The target is 4-carboxymuconolactone decarboxylase, an enzyme of bacterial aromatic compound breakdown. The site addressed here is almost entirely helical, with acidic side chains and arginines set among small nonpolar patches.

Target sequence: MNDDERRERGMATRRAVLGDAHVQRAEARRNAFNGEFQDFITRYAWGDLWQRDGVDRRTRSFITLSMLLALGRDDEFVLHVRAALNNGLTRDEIREVLMHAAVYCGVPAANHAFKLAQDVFDGLDAER

Starting minibinder: SLREEMERLKQEAEDFLAKDGTEESFRAFYKILRKYESGEIPLETFAGFLKYFLRENQNPDAV

Modelled complex:
């Protein structure tokens, strides 16, 4: 598989996981400075890592949510709460991630992540 | 207060739409604003939506 094929496959996965609207907004902000970095992410995060069959897409979401909340990556965590729902996680399963994090990442980090997840659910519920 | 926070977030969302809004973002925002104004969704839910809307639209580089 060449780099162009990997990019095309990566874009398809990126849209499936993160949603077309998010990807459209990101693509609209491409420029000469960030374009190669965006291609690298699309090619190797979405066209390679997320394609690996060692664990399924649901499991990758559990892992991703846990790491992002632990690192305090709020924008990515919010994005990946919605992505986790796209990948078949339930709100109850997302709550289990946050409960687990309270033990291993600390109550303040988990409490913050609960608030962020609530904002996502409120937004989705409003749209319904 | 929650109402003051909602008004601030609403103004920020309107400013974003004026500067960088797309047809999709305009449609999403005004659909939910109408629901709030009609009483279909409460203040708390609208404020949560505004936070979600701004984060999704102002941070498109998140991966």
């Amino acid at each position: 598989m060449n780099d162009d094929e990997r990019r095309e496959r990566g874009m398809a996965t990126r849209r499936a996981v993160l949603g077309d609207a998010h990807v459209q907004r990101a693509e609209a902000r491409r420029n000469a400075f960030n374009g190669e970095f965006q291609d690298f992410i699309t090619r190797y995060a979405w066209g390679d890592l997320w394609q690996r069959d060692g664990v399924d897409r649901r499991t990758r979401s559990f892992i991703t949510l846990s790491m992002l909340l632990a690192l305090g990556r709020d924008d990515e965590f919010v994005l990946h709460v919605r992505a986790a729902l796209n990948n078949g996680l339930t709100r109850d399963e997302i709550r289990e991630v946050l409960m687990h994090a309270a033990v291993y990442c600390g109550v303040p980090a988990a409490n913050h992540a609960f608030k962020l997840a609530q904002d996502v659910f409120d937004g989705l519920d409003a749209e319904r | 207060s929650l109402r003051e926070e909602m008004e601030r977030l609403k103004q920020e969302a309107e400013d974003f739409l004026a500067k960088d809004g797309t047809e999709e973002s305009f449609r999403a925002f005004y659909k939910i604003l109408r629901k709030y104004e009609s009483g279909e969704i409460p203040l708390e839910t609208f404020a949560g939506f505004l936070k979600y809307f701004l984060r999704e639209n102002q941070n498109p580089d998140a991966v």

In the starting model, the binder's second helix lay against the target's C-terminal end, Ala126 to Arg128. Its third helix reached across target Gly123 and Asp119 to Asp75, Arg82 and Arg25, and its tail extended to target Ile41 and His80. All structures and changes in binding were computed, and none was checked by experiment. Each step made one swap in the working design, the best variant up to that point.

## Step 1: V63N

V63N, at the tip of the binder's tail, was predicted to be tolerated. Asparagine kept valine's contact with target Ile41 and its backbone hydrogen bond to His80, adding hydrogen bonds to Arg14 and Trp46. The cost of desolvating an amide, or binder Asp61's lost salt bridge to target Arg29, may have offset these gains. Val63 stayed.

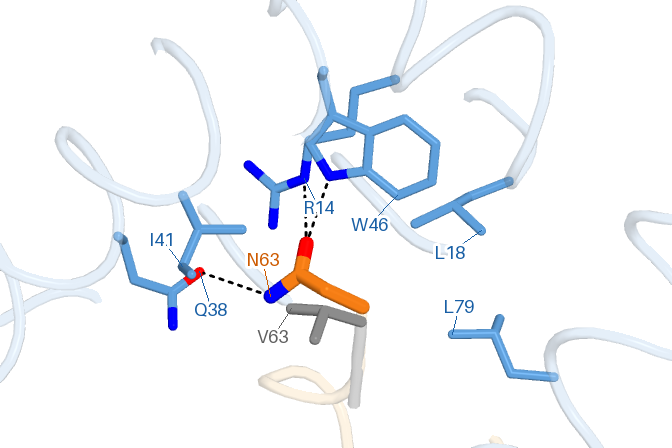
V63N near target Arg14, Ile41 and Trp46, with the old side chain gray, the new one orange and target residues blue. Dashes in these pictures mark polar contacts in a single prediction; the text follows the consensus of the predictions, so the two can differ.

## Step 2: E24W

With E24W in the second helix, the design was less likely to bind, by the model. Glutamate had only grazed target Ala21, and the variant could not be placed reliably. A bulky indole may suit this polar edge poorly, and Glu24 was kept.

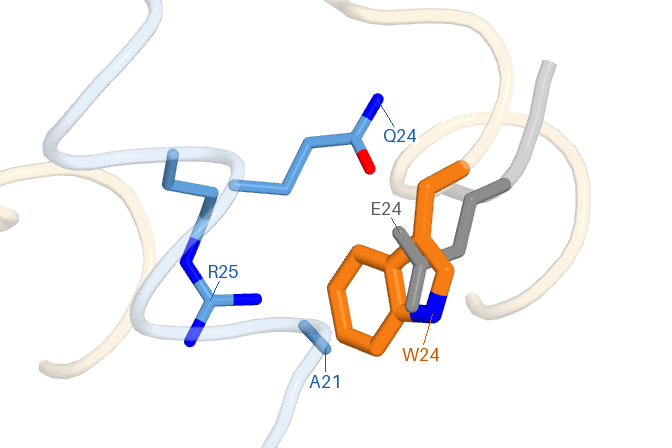
E24W beside target Ala21, Gln24 and Arg25.

## Step 3: K35F

K35F, further along that helix, was predicted to diminish binding and was dropped. Lysine had hydrogen-bonded to the backbone of target Ala126 and Arg128. A phenyl ring cannot donate such bonds, a plausible cause, although the variant's structure remained uncertain.

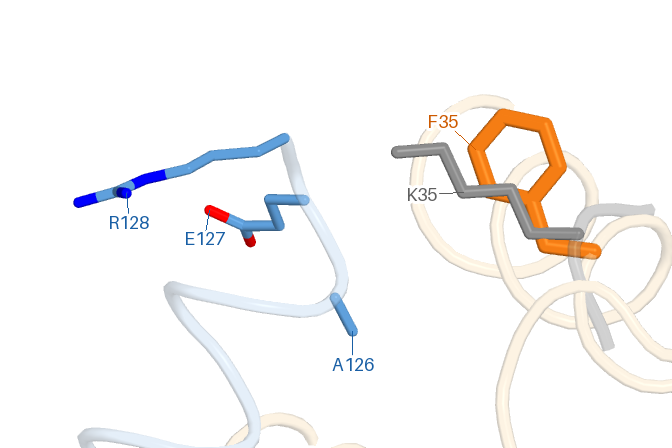
K35F with target Ala126, Glu127 and Arg128.

## Step 4: E56Y

The third-helix swap E56Y left predicted binding about level. Glutamate's salt bridges to target Arg25 and Arg82 gave way to tyrosine resting against Leu79 and Arg82, while the backbone hydrogen bond to Arg25 survived. Packing apparently compensated for charge pairing. Glu56 remained.

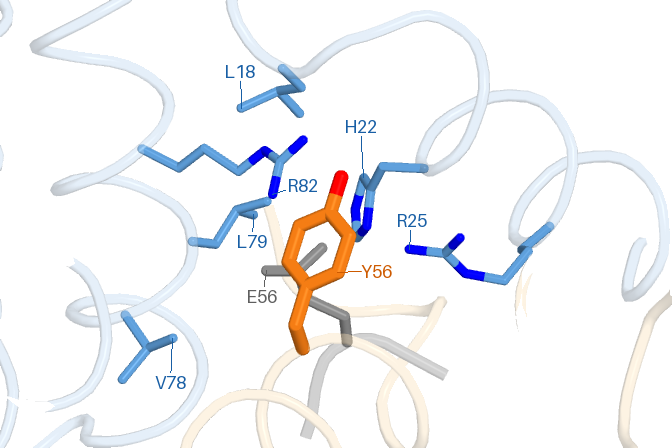
E56Y among target Arg25, Leu79 and Arg82.

## Step 5: A28T

A28T, in the second helix, was predicted to be advantageous and entered the working design. Alanine had made no steady contact, and threonine only brushed target Glu127, so the benefit may have been indirect. Binder Glu24 gained a salt bridge to target Arg25, binder Thr45 met target Ala126, and binder Asn59 hydrogen-bonded to target Asp75, though binder Asp61 lost its bridge to target Arg29.

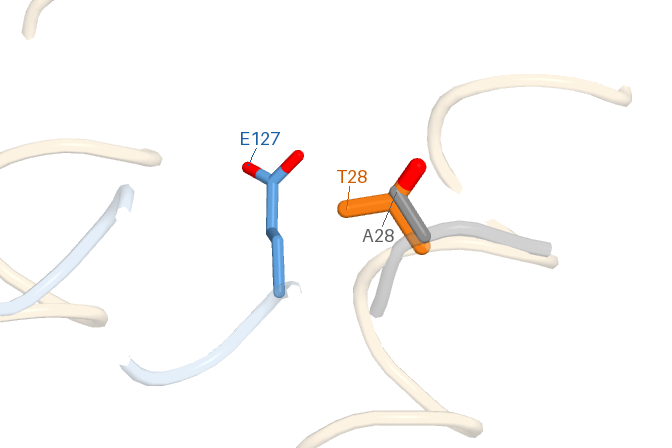
A28T beside target Glu127.

## Step 6: P60G

In the tail, P60G was predicted to be damaging and was set aside. Proline had rested against target Arg25 and Arg29, whereas the glycine variant gave no dependable complex. Removing the ring probably cost both contact surface and loop rigidity.

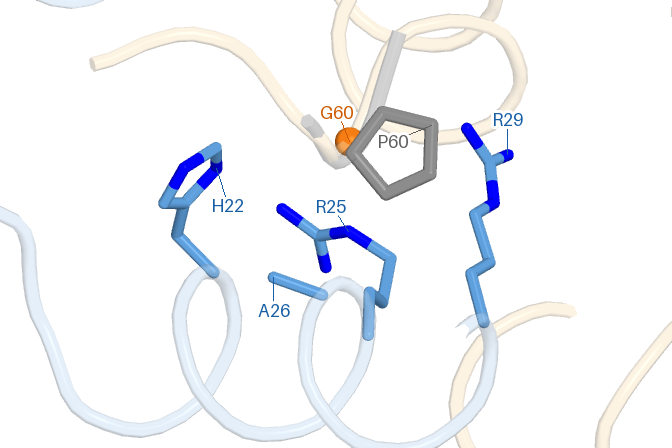
P60G with target His22, Arg25, Ala26 and Arg29.

## Step 7: K35V

By the model, K35V made the design less likely to bind, so lysine stayed. No trustworthy arrangement emerged, but valine, like phenylalanine, has no side-chain donor for the backbone of target Ala126 and Arg128. Similar results from such different shapes suggested that the amine mattered.

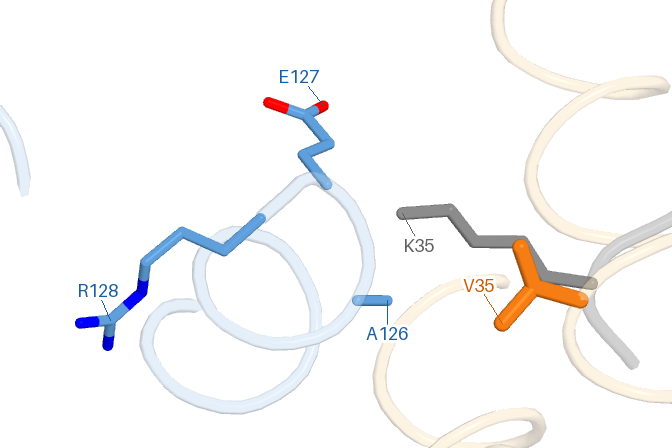
K35V near target Ala126, Glu127 and Arg128.

## Step 8: K51E

K51E, a charge reversal in the third helix, was predicted to diminish binding. Lysine had lain against target Asp119. Glutamate kept that contact but brought two negative charges together, presumably trading attraction for repulsion. The swap was discarded.

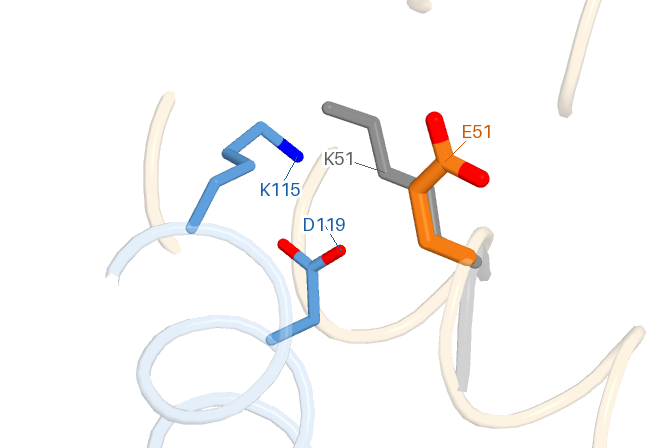
K51E beside target Lys115 and Asp119.

## Step 9: K31R

The model treated K31R, in the second helix, as tolerated. Lysine had only skimmed target Glu127 in this working design, while arginine formed a salt bridge with it and a hydrogen bond to its backbone. Such bonds may earn little where water competes, and binder Arg55 also lost touch with target Asp74. Lys31 was retained.

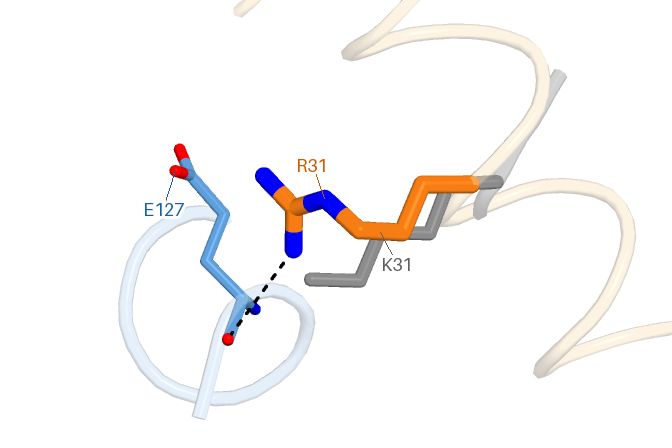
K31R next to target Glu127.

## Step 10: I32V

I32V, one position along, was predicted to boost binding greatly and was carried forward. Valine touched target Ala126 and Glu127, as isoleucine had. Binder Thr28 now settled against target Glu127 and binder Lys31 hydrogen-bonded to that residue's backbone, although binder Thr45 parted from target Ala126. Trimming one carbon may have let the helix sit closer.

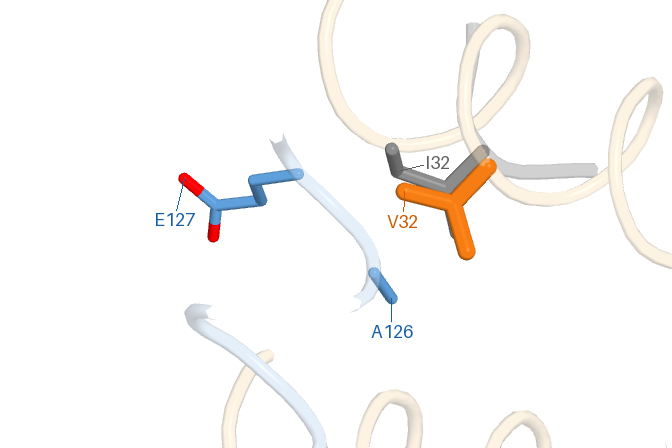
I32V with target Ala126 and Glu127.

## Step 11: E56P

E56P was predicted to be severely damaging and was not kept. Proline scarcely reached target Arg25, losing the backbone hydrogen bond to it and the salt bridges to Arg25 and Arg82. Binder Glu24 also lost its bridge to target Arg25. Since tyrosine had been tolerated without a charge, distortion of the third helix's backbone was the likelier cause.

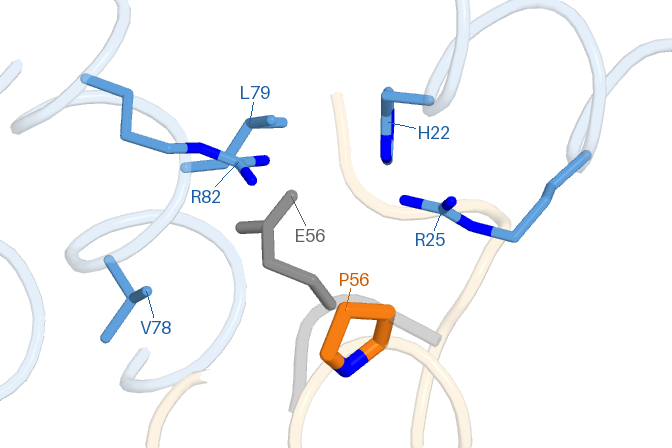
E56P among target His22, Arg25, Leu79 and Arg82.

## Step 12: P60G

P60G, now made alongside Val32, again diminished predicted binding. Proline's packing against target Arg25 and Arg29 became glancing contact with those residues, His22 and Ala26, and binder Glu24's bridge to target Arg25 disappeared. This was consistent with a looser tail, and Pro60 stayed.

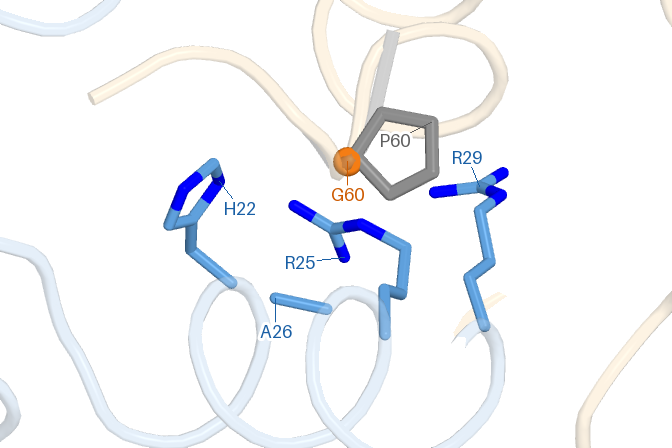
P60G beside target His22, Arg25, Ala26 and Arg29.

## Step 13: F49L

With F49L in the third helix, the design was far less likely to bind, by the model. Phenylalanine had covered target Gly123, Ala126 and Glu127, where the small glycine and alanine leave room for a flat ring. Branched leucine probably matched that surface poorly, though its placement was unresolved. Phe49 was kept.

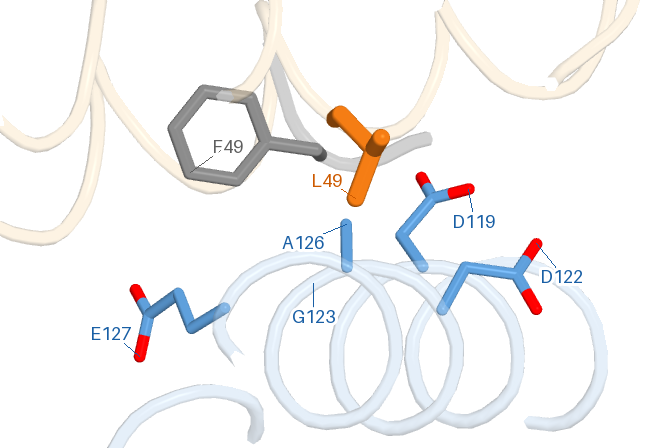
F49L near target Gly123, Ala126 and Glu127.

## Step 14: F49N

F49N was predicted to diminish binding sharply and was dropped. Asparagine touched target Gly123 and Ala126 and hydrogen-bonded to the Gly123 backbone, but no longer reached Glu127. Binder Glu24, Thr45 and Tyr52 lost their respective links to target Arg25, Asp122 and Val78, though the tyrosine gained target Leu124. A hydrogen bond seemed a poor substitute for the ring.

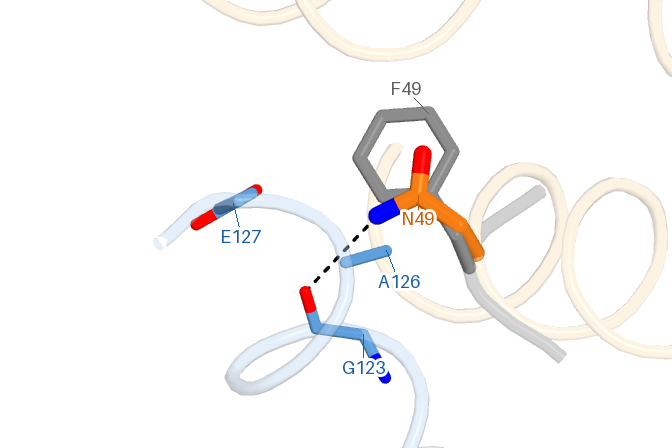
F49N with target Gly123, Ala126 and Glu127.

## Step 15: K51L

The model judged K51L highly damaging, and lysine remained. Leucine still touched target Asp119, while binder Tyr52 lost contact with target Val78. Both swaps here removed a positive charge beside an aspartate, suggesting that this charge mattered. The contacts did not explain why leucine's penalty was so large.

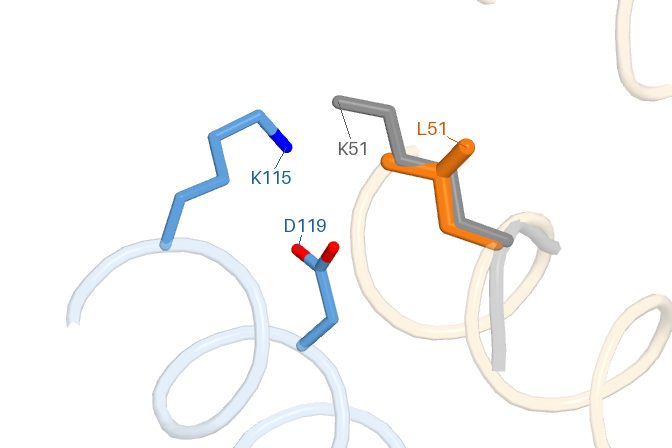
K51L beside target Lys115 and Asp119.

## Step 16: T45M

T45M, in the third helix, was predicted to boost binding and joined the working design. Threonine had touched only target Asp122, whereas methionine stretched across Asp122, Asp125 and Ala126. Binder Tyr52 also gained contact with target Leu124. The longer, flexible side chain probably followed the target helix more closely.

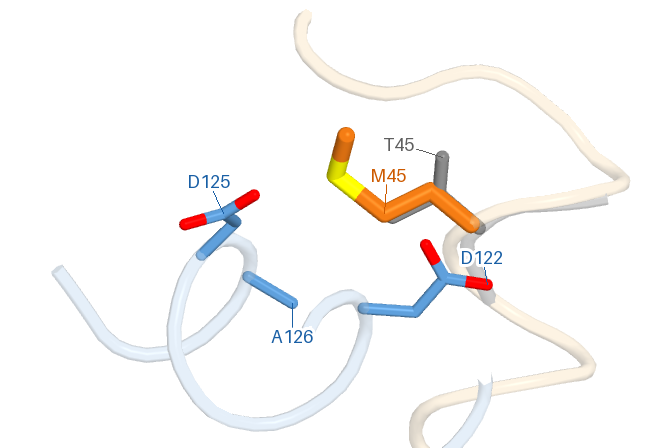
T45M with target Asp122, Asp125 and Ala126.

## Step 17: R55K

R55K, later in that helix, was predicted to be tolerated. Lysine preserved the salt bridge to target Asp75 and the contact with Val78, giving up arginine's packing against Asp74 and Asp75. A long, positive side chain appeared sufficient, and Arg55 was left in place.

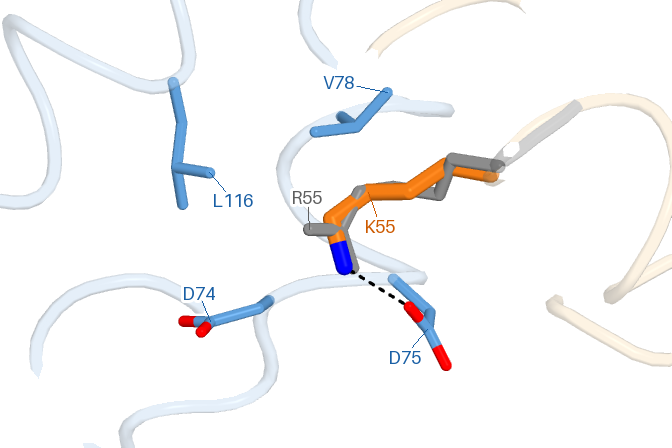
R55K among target Asp74, Asp75 and Val78.

## Step 18: T28R

With T28R, the design was about as likely to bind as before, by the model. Threonine's contact with target Glu127 became a salt bridge, but arginine also approached the like charge of target Arg25, and binder Glu56 lost its bridge to target Arg82. These effects may have cancelled. Thr28 stayed.

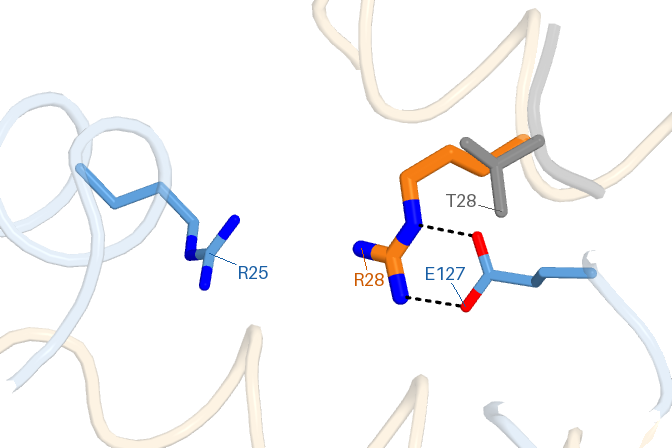
T28R with target Arg25 and Glu127.

## What the predictions favored

The best design overall, A28T+I32V+T45M, was far more likely to bind than the start, by the model, and its interface was predicted with confidence.

Final sequence: SLREEMERLKQEAEDFLAKDGTEESFRTFYKVLRKYESGEIPLEMFAGFLKYFLRENQNPDAV

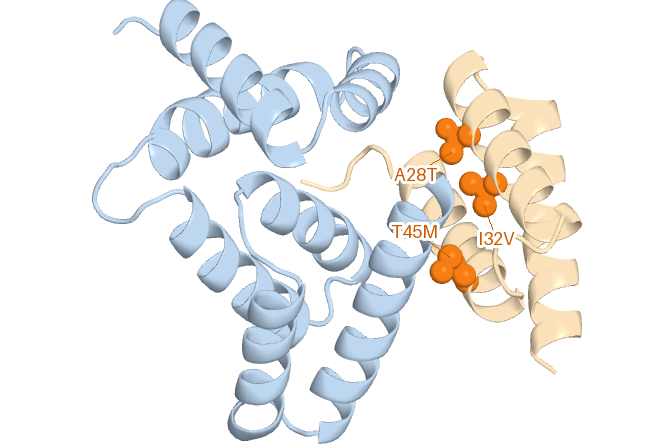
The final complex, with the target pale blue, the binder pale orange and the side chains changed by A28T+I32V+T45M as orange spheres.

Along the target's C-terminal helix, the predictions favored closely fitted binder side chains: threonine over alanine at 28, valine over isoleucine at 32, methionine at 45 and an aromatic ring at 49. Binder Tyr52 lay against the same helix and hydrogen-bonded to target Arg82, but was never varied.

Around that core, they favored binder Lys35 bonding to the target's terminal backbone, binder Lys51 beside target Asp119, and arginine or lysine at binder position 55 facing target Asp75. Binder position 56 accepted glutamate or tyrosine, both preserving the backbone bond to target Arg25, and the tail fared better with Pro60 against target Arg25 and Arg29.

The binder changes to avoid, by the model, were tryptophan at 24, hydrophobic residues at 35, loss of the ring at 49 or the positive charge at 51, proline at 56 and glycine at 60. Extra salt bridges or hydrogen bonds from positions 28, 31 and 63 brought no clear predicted gain.